Designing a minibinder against a bacterial aldolase

A lysine on a strand, its positive charge surrounded by loops, marks the binding site on this target, a bacterial 2-dehydro-3-deoxyphosphogluconate aldolase. The binder has 64 residues and three helices. All structures and binding effects described here are computed, not measured.

Target sequence: MFIEDLQAAPVIAIVRGLRPDDVVRLGEALAEGGVRFLETTLNSPEPFVSIRRTAQRFADAGIHVGAGTVLAPEQVERVAHAGGTYVVSPGFHPAVVRRTKELGLVSIPGFMTPSEGFAAADCGADLLKCFPASALGPAYLKAIKAVLPHPVVAVGGVNVDTAADYVGAGAVAVGVGSSIVDKQLIAEGRFGELAELARRFLAAVRDAR

Starting binder: MEERREMKKKIKDKLYELLEELFDDPEFQKFLDNPEEREIFLEFYLMIQRIARELDEELEEEER

Here is the predicted structure of the unmutated complex.
Amino acid sequence: MFIEDLQAAPVIAIVRGLRPDDVVRLGEALAEGGVRFLETTLNSPEPFVSIRRTAQRFADAGIHVGAGTVLAPEQVERVAHAGGTYVVSPGFHPAVVRRTKELGLVSIPGFMTPSEGFAAADCGADLLKCFPASALGPAYLKAIKAVLPHPVVAVGGVNVDTAADYVGAGAVAVGVGSSIVDKQLIAEGRFGELAELARRFLAAVRDAR
Amino acid sequence: MEERREMKKKIKDKLYELLEELFDDPEFQKFLDNPEEREIFLEFYLMIQRIARELDEELEEEER
Repeated sequence: MFIEDLQAAPVIAIVRGLRPDDVVRLGEALAEGGVRFLETTLNSPEPFVSIRRTAQRFADAGIHVGAGTVLAPEQVERVAHAGGTYVVSPGFHPAVVRRTKELGLVSIPGFMTPSEGFAAADCGADLLKCFPASALGPAYLKAIKAVLPHPVVAVGGVNVDTAADYVGAGAVAVGVGSSIVDKQLIAEGRFGELAELARRFLAAVRDAR
Repeated sequence: MEERREMKKKIKDKLYELLEELFDDPEFQKFLDNPEEREIFLEFYLMIQRIARELDEELEEEER
């Protein structure tokens, strides 16, 4: 279900630093554009309020609401209580992975090397976050995918011009922050343009398949 | 003992947050367009990642 939905709409929108008042409206615009995955980073203002509001707003709408920058197992408990269903971390934190799986959530820890990727999968991770993608490059991801059979999301510095390269290299999806979550457009209430930006991202990654 | 554990956790959290914030910054992406700066930064990135991972492992062992 999660992986199948992600393959159908292979963009995770990473919402960093946005207040809860704006997150629901942003989510509506991104969903209009075809995005089905929202990730609120826990270093955002009032992040569990944002998670709760988006989980409630998009209940039964085919949109997955999760958290990023999850660094401790106690935070996983709060994500679950807020209604989040998946947990993303910048690196491999075994206690975070284990707690995520104990609570029945989807686990997406960060990795860079094949050894880290295998260790995360052995710990129960459902997908692996290749981070930081723009510093490593799509050729590195292609090389990793030759030996690492687990599904990989490419994250870190991905934009509309490069997203296709990572999917073409074997990522099942990309995670995208400020390149899709445009704070100026949000502040100016230009949500139609956010929806169009989301369409551009999805078109780019679908063309790469 | 407790103060040292809290400082290690704080350092680990800040290192991961710094990495995520840098890679979400368009000006930093322009900086990395230069191949020489990219190579130098990858060396720094690997060191930061190793420190953060070692701190994670120490904190997990103390919880056991």

Each variant is made from the best design so far, called the parent sequence, and compared with it. Substitutions always refer to the binder.

Could R38K with Y45F give the binder a tighter hold? In helix 3, R38 hydrogen-bonds to the backbone of target S134, while Y45 lies against target M112 and P132 and bonds to the backbone of F131. Yes, the predicted hold is tighter, and this variant becomes the parent sequence. K38 keeps the backbone bond, both new residues touch target A135, and binder Q49 reaches M112. The hydroxyl at position 45 appears dispensable, though neither substitution can be credited alone.

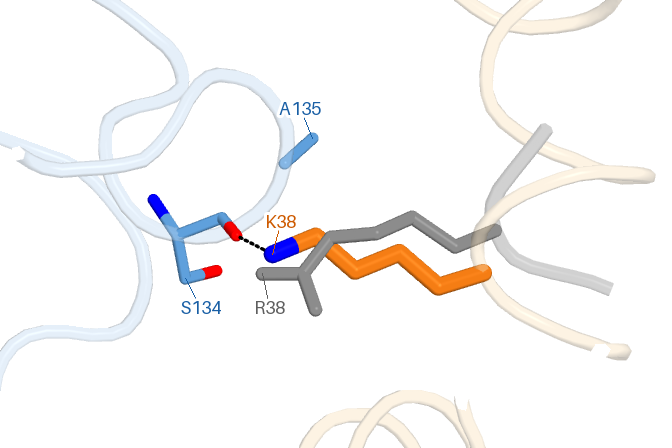
R38K beside target S134 and A135, with the old side chain gray, the new one orange and target residues blue. Dashes in these pictures mark polar contacts in a single prediction; the description keeps to bonds found in a majority of the models.

If the E20V variant were made, would it lose grip? E20, in helix 1, forms salt bridges with target R16 and K129, hydrogen-bonds to T69 and rests against P90 and F131. Yes, its modelled grip loosens. Valine still touches target R16, P90 and F131, but makes none of the polar bonds. Leaving two positive charges without their acidic partner is the likely cost.

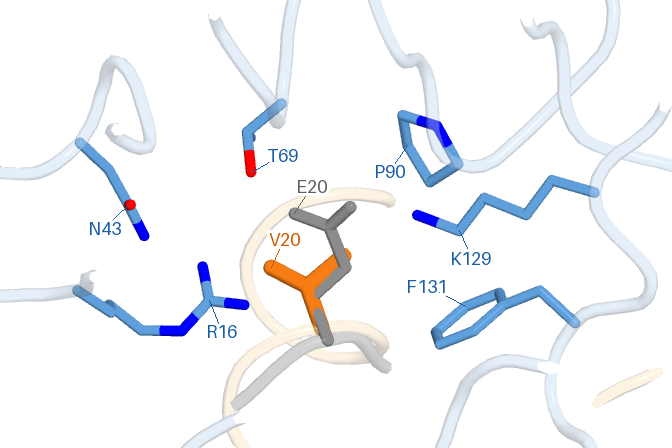
E20V among target R16, T69, P90, K129 and F131.

Does E20S with E60Y retain, exceed or fall short of the parent's binding? E20 holds the same charged pair, while E60 in helix 3 touches target P94, bonds to the backbone of A95 and pairs with R98. The variant is predicted to fall short. S20 only grazes its neighbours, and Y60 lies against target P73 and A95. Serine is probably too short, as well as uncharged, although the lost salt bridge at position 60 may also count.

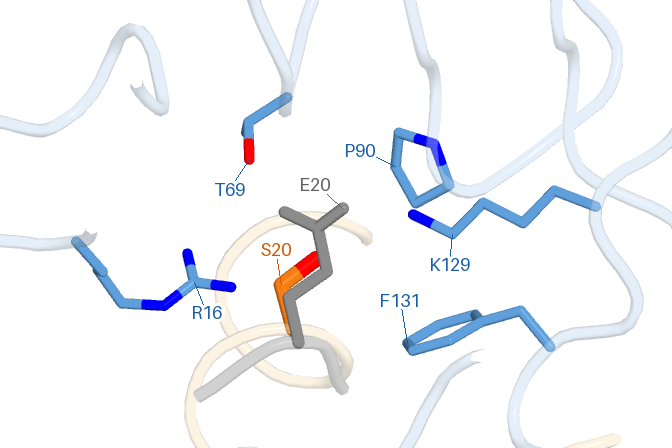
E20S with target R16, T69, P90, K129 and F131.

True or false: with Q29M and E54K, does the binder bind less well? Q29, in helix 2, hydrogen-bonds to target S134 and touches G157, whereas E54 in helix 3 has no lasting target contact. False; computed binding is about the same, and the parent stays. M29 keeps only the G157 contact, and K54 makes none. The bond from position 29 seems to matter little, unless a new contact between binder P26 and target S178 offsets its loss.

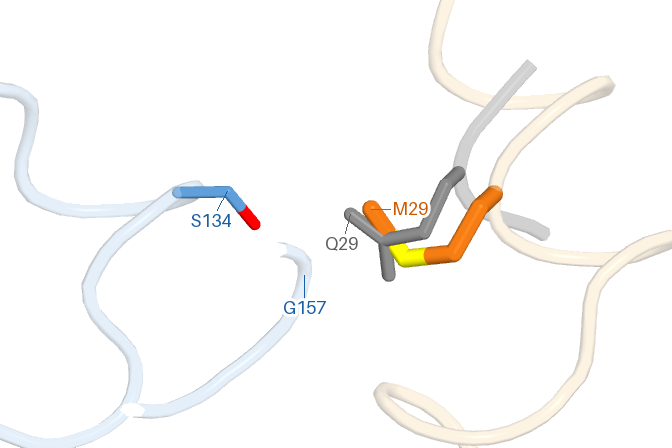
Q29M near target S134 and G157.

Could Y16T tighten the hold? Y16, in helix 1, spreads its ring across target L71, P90, G91 and H93. No, the expected hold is looser. Threonine reaches only L71 and P90, and several helix 3 contacts also disappear. This broad patch probably needs a large side chain to cover it.

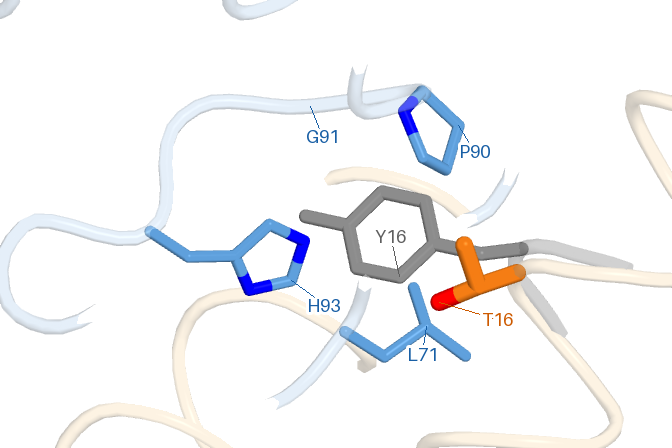
Y16T against target L71, P90, G91 and H93.

Would a variant carrying K9L and Q29N lose grip? K9, in helix 1, makes no persistent target contact, and Q29 meets target S134 and G157. No, its predicted grip is much the same, and the parent is kept. L9 also stays clear, while the shorter N29 keeps the S134 bond and gives up G157. Position 29 again looks tolerant.

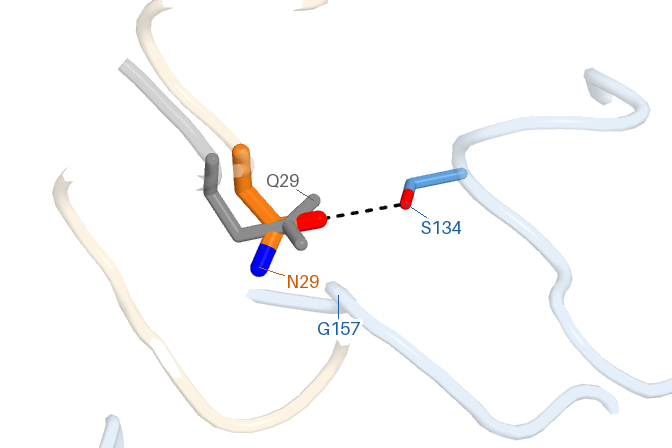
Q29N near target S134 and G157.

Does L32E retain, exceed or fall short of the parent's binding? L32 sits in helix 2 with no regular target contact. The variant exceeds it in the prediction and becomes the parent sequence. E32 hydrogen-bonds to target S134, which leucine's side chain cannot do, and this plausibly explains the gain. The interface also shifts: binder E17 meets target N43 and binder F45 meets target F131 and P132, while helix 1 loses some contact with target L71, G91 and F131.

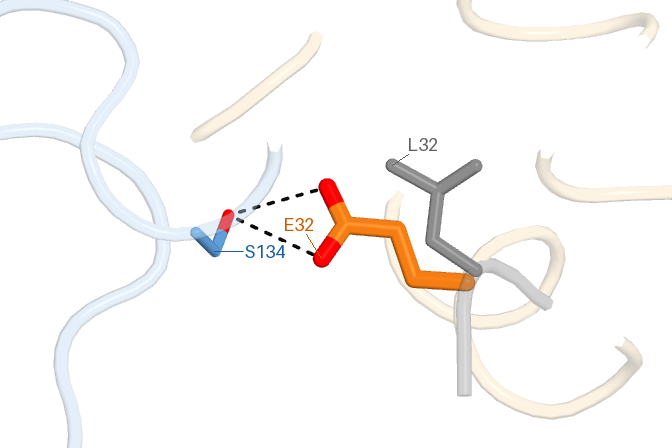
L32E beside target S134.

True or false: with E21K, does the binder no longer match its parent? E21, in helix 1, hydrogen-bonds to target N43. True, and the predicted loss is large. K21 merely brushes target N43 and R16. Beyond losing a bond, the substitution puts a positive charge near that arginine, so repulsion is a likely contributor.

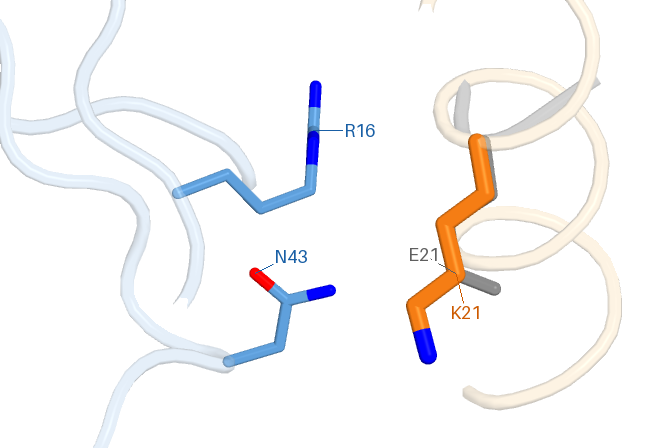
E21K near target R16 and N43.

Could Y16W with Q49K give a tighter hold? Y16 now covers target L71, P90 and H93, and Q49 in helix 3 just skims target M112. Yes, the modelled hold is tighter, making this the parent sequence. W16 extends to target G91 and hydrogen-bonds to H93. K49 lays its chain along target M112 and forms a salt bridge with E116. Both the broader ring and the matched charge look helpful, but their shares cannot be separated.

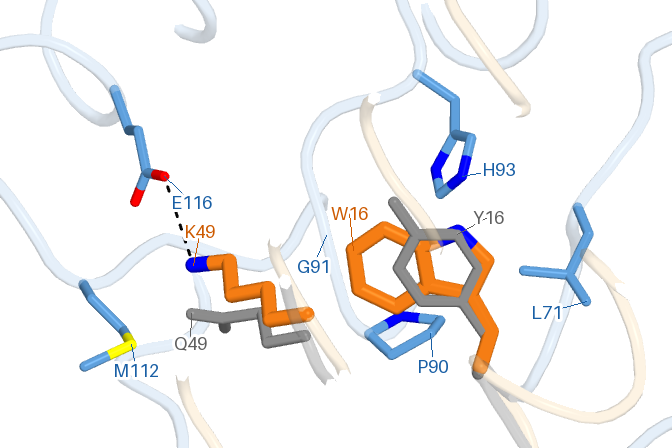
Y16W and Q49K with target L71, P90, G91, H93, M112 and E116.

If Q29N and K49L were introduced, would the grip loosen? Q29 now only grazes target G157 and S178, while K49 engages target M112 and E116. Yes, the computed grip is looser. N29 remains marginal. L49 keeps M112 but loses the salt bridge, and binder F45 and L46 each lose a contact. Since Q29N was tolerated in an earlier parent, K49L is the likelier cause.

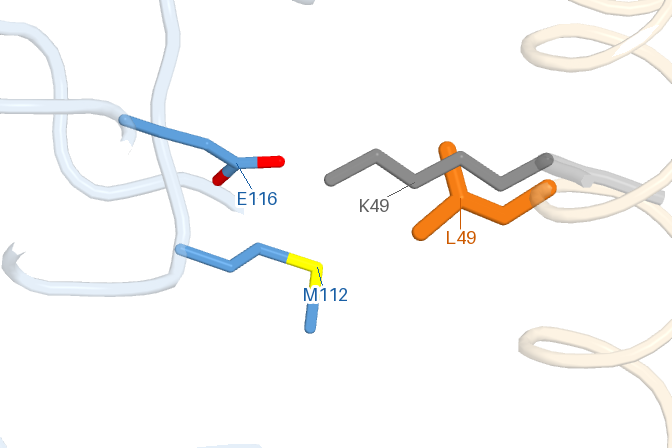
K49L beside target M112 and E116.

Does D13S with L46D retain, exceed or fall short of the parent's binding? D13 in helix 1 leans on target L71, and L46 in helix 3 on target M112. Predicted binding falls far short. S13 hardly reaches L71, and D46 has no stable contact, although binder F45 now meets M112. A charged aspartate probably suits the greasy methionine poorly, but both substitutions give up packing and either could matter.

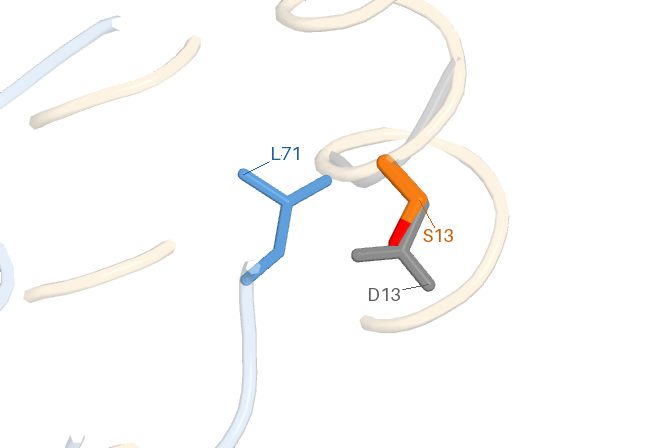
D13S beside target L71.

True or false: with E20A and D56S, does the binder bind less well? E20 bridges target R16 and K129, and D56 in helix 3 hydrogen-bonds to target H93. True; it is expected to bind less well. A20 touches target P90 and bonds to R16 through its own backbone, but both salt bridges are gone. S56 scarcely reaches H93, and binder W16 loses its bond to that histidine too. The result fits a need for glutamate at position 20, without isolating it.

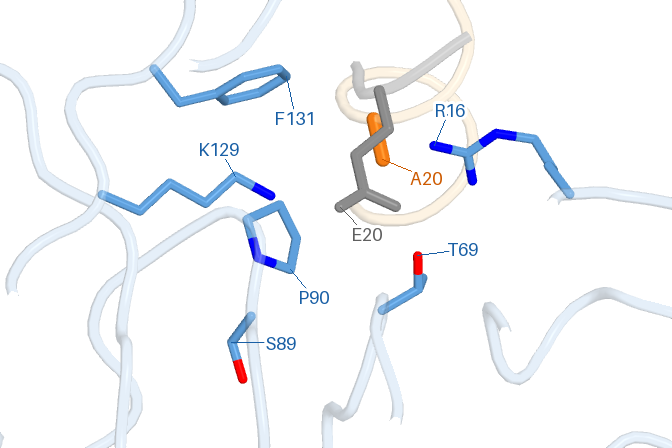
E20A among target R16, T69, P90, K129 and F131.

Could D13E with W16G strengthen the hold? D13 touches target L71, and W16 covers target L71, P90, G91 and H93. No, the predicted hold is much looser. E13 keeps its contact, but G16 leaves the patch almost bare, and new helix 1 contacts with target T69 do not compensate. Losing the ring is the probable cause, in line with Y16T, and glycine may also destabilize the helix.

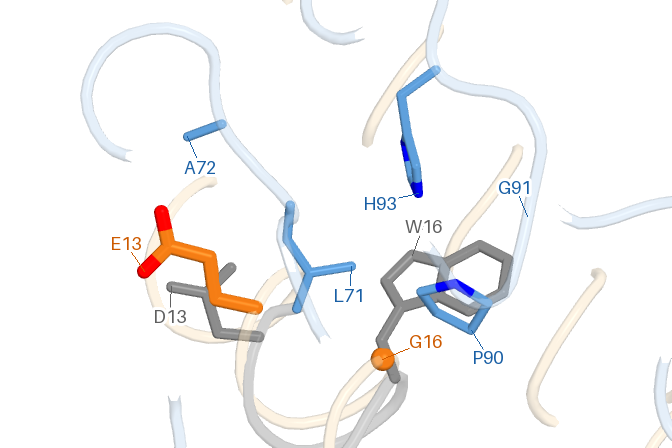
W16G and D13E with target L71, P90, G91 and H93.

Would the variant with L19F and F45V lose grip? L19, in helix 1, lightly brushes target F131, while F45 rests on target F131 and P132. No, its modelled grip stays about the same, and the parent is unchanged. V45 drops out of contact, but F19 takes up both F131 and P132. This suggests that a ring from either helix can cover these two residues.

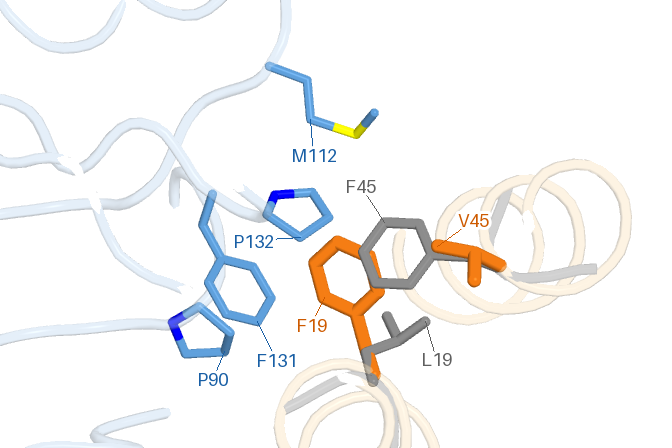
L19F and F45V around target M112, F131 and P132.

Does E17Q with E21Y retain, exceed or fall short of the parent's binding? E17 in helix 1 touches target N43, and E21 now only skims target R16 and N43. The variant falls short in the prediction. Q17 keeps its contact, and Y21 makes no lasting one. So small a change in contacts explains little, but removing two negative charges near target R16 may weaken attraction, which would agree with E21K.

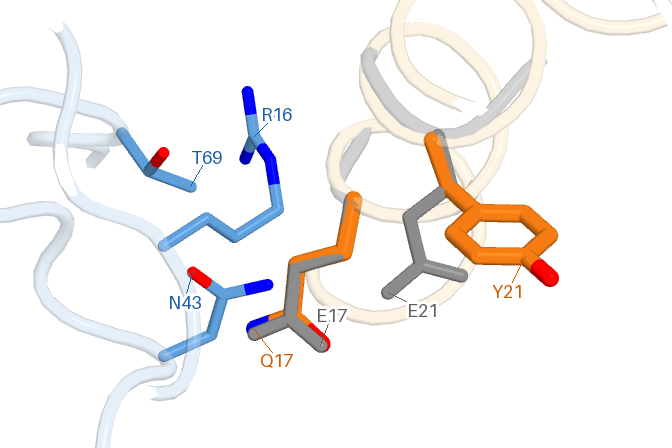
E17Q and E21Y near target R16, N43 and T69.

True or false: with K12F and F45L, does the binder bind less well? K12, in helix 1, is at the fringe of target L71, and F45 lies on target F131 and P132. True; computed binding is far weaker. F12 finds no steady partner, L45 touches target M112 and P132, and binder W16 loses its bond to target H93. Unlike the F45V variant, this one has no replacement ring at position 19. That may matter, but the contacts do not fully explain so large a drop.

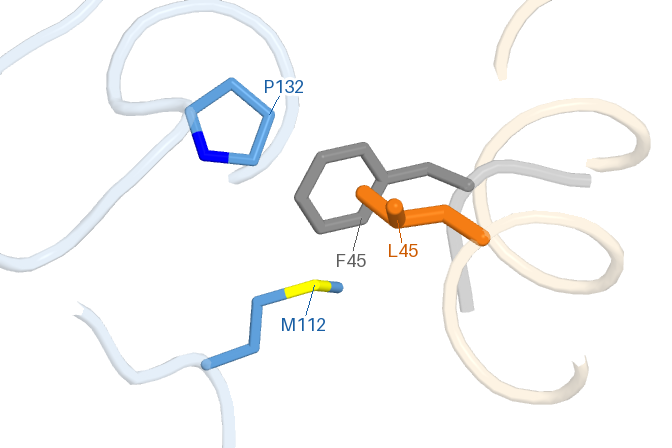
F45L with target M112 and P132, the old binder laid onto the new pose.

Could D13M with D56R give a tighter hold? D13 touches target L71, and D56 hydrogen-bonds to target H93. No, the predicted hold is looser. M13 keeps the L71 contact, while R56 lies against H93 without bonding, and binder W16 also loses its bond there. The same two bonds vanished in the variant containing D56S, so aspartate may help organize this corner, though it is never changed alone.

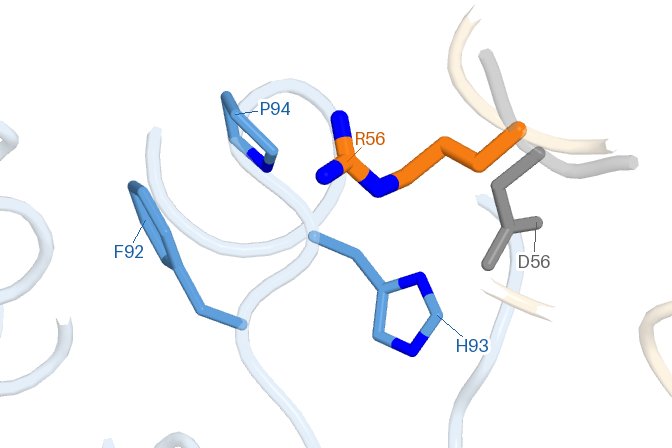
D56R beside target F92, H93 and P94.

The best design overall carries Y16W, L32E, R38K, Y45F and Q49K. It is predicted to bind far better than the starting binder, and its interface is modelled with confidence.

Final binder: MEERREMKKKIKDKLWELLEELFDDPEFQKFEDNPEEKEIFLEFFLMIKRIARELDEELEEEER

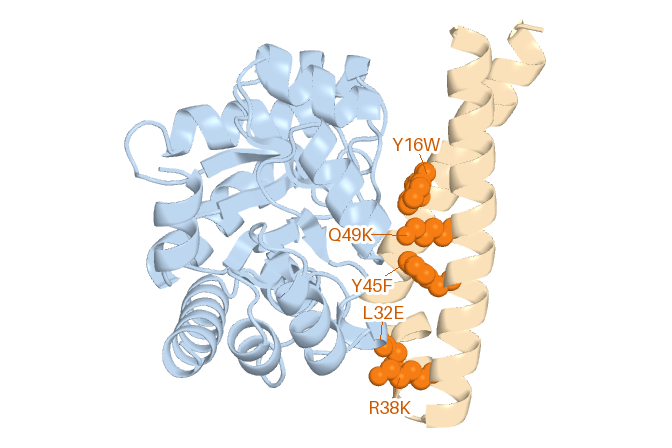
The whole final complex, with the target pale blue, the binder pale orange and side chains that differ from the start as orange spheres.

What does this target want from a binder? On helix 1, the predictions favor acidic side chains facing target R16 and K129, above all glutamate at position 20, with E17 and E21 nearby. They also favor a large aromatic residue at position 16, across target L71, P90, G91 and H93. Binder F23 and D24 hold the target loops around G157 and S178, although neither is ever substituted.

On the other helices, the favored design offers E32 and K38 to target S134, a ring at position 45 to target F131 and P132, and L46 to target M112. A ring at position 19 may stand in for the one at 45. Binder K49 and R53 pair with target E116, and D56 bonds to target H93. Positions 9, 29 and 54 appear tolerant.

The predictions most clearly disfavor removing the acid at position 20, putting a positive charge at 21 and shrinking the residue at 16. On the weaker evidence of paired substitutions, they also disfavor an acid at 46, a neutral residue at 49, replacing D56, and combining K12F with F45L.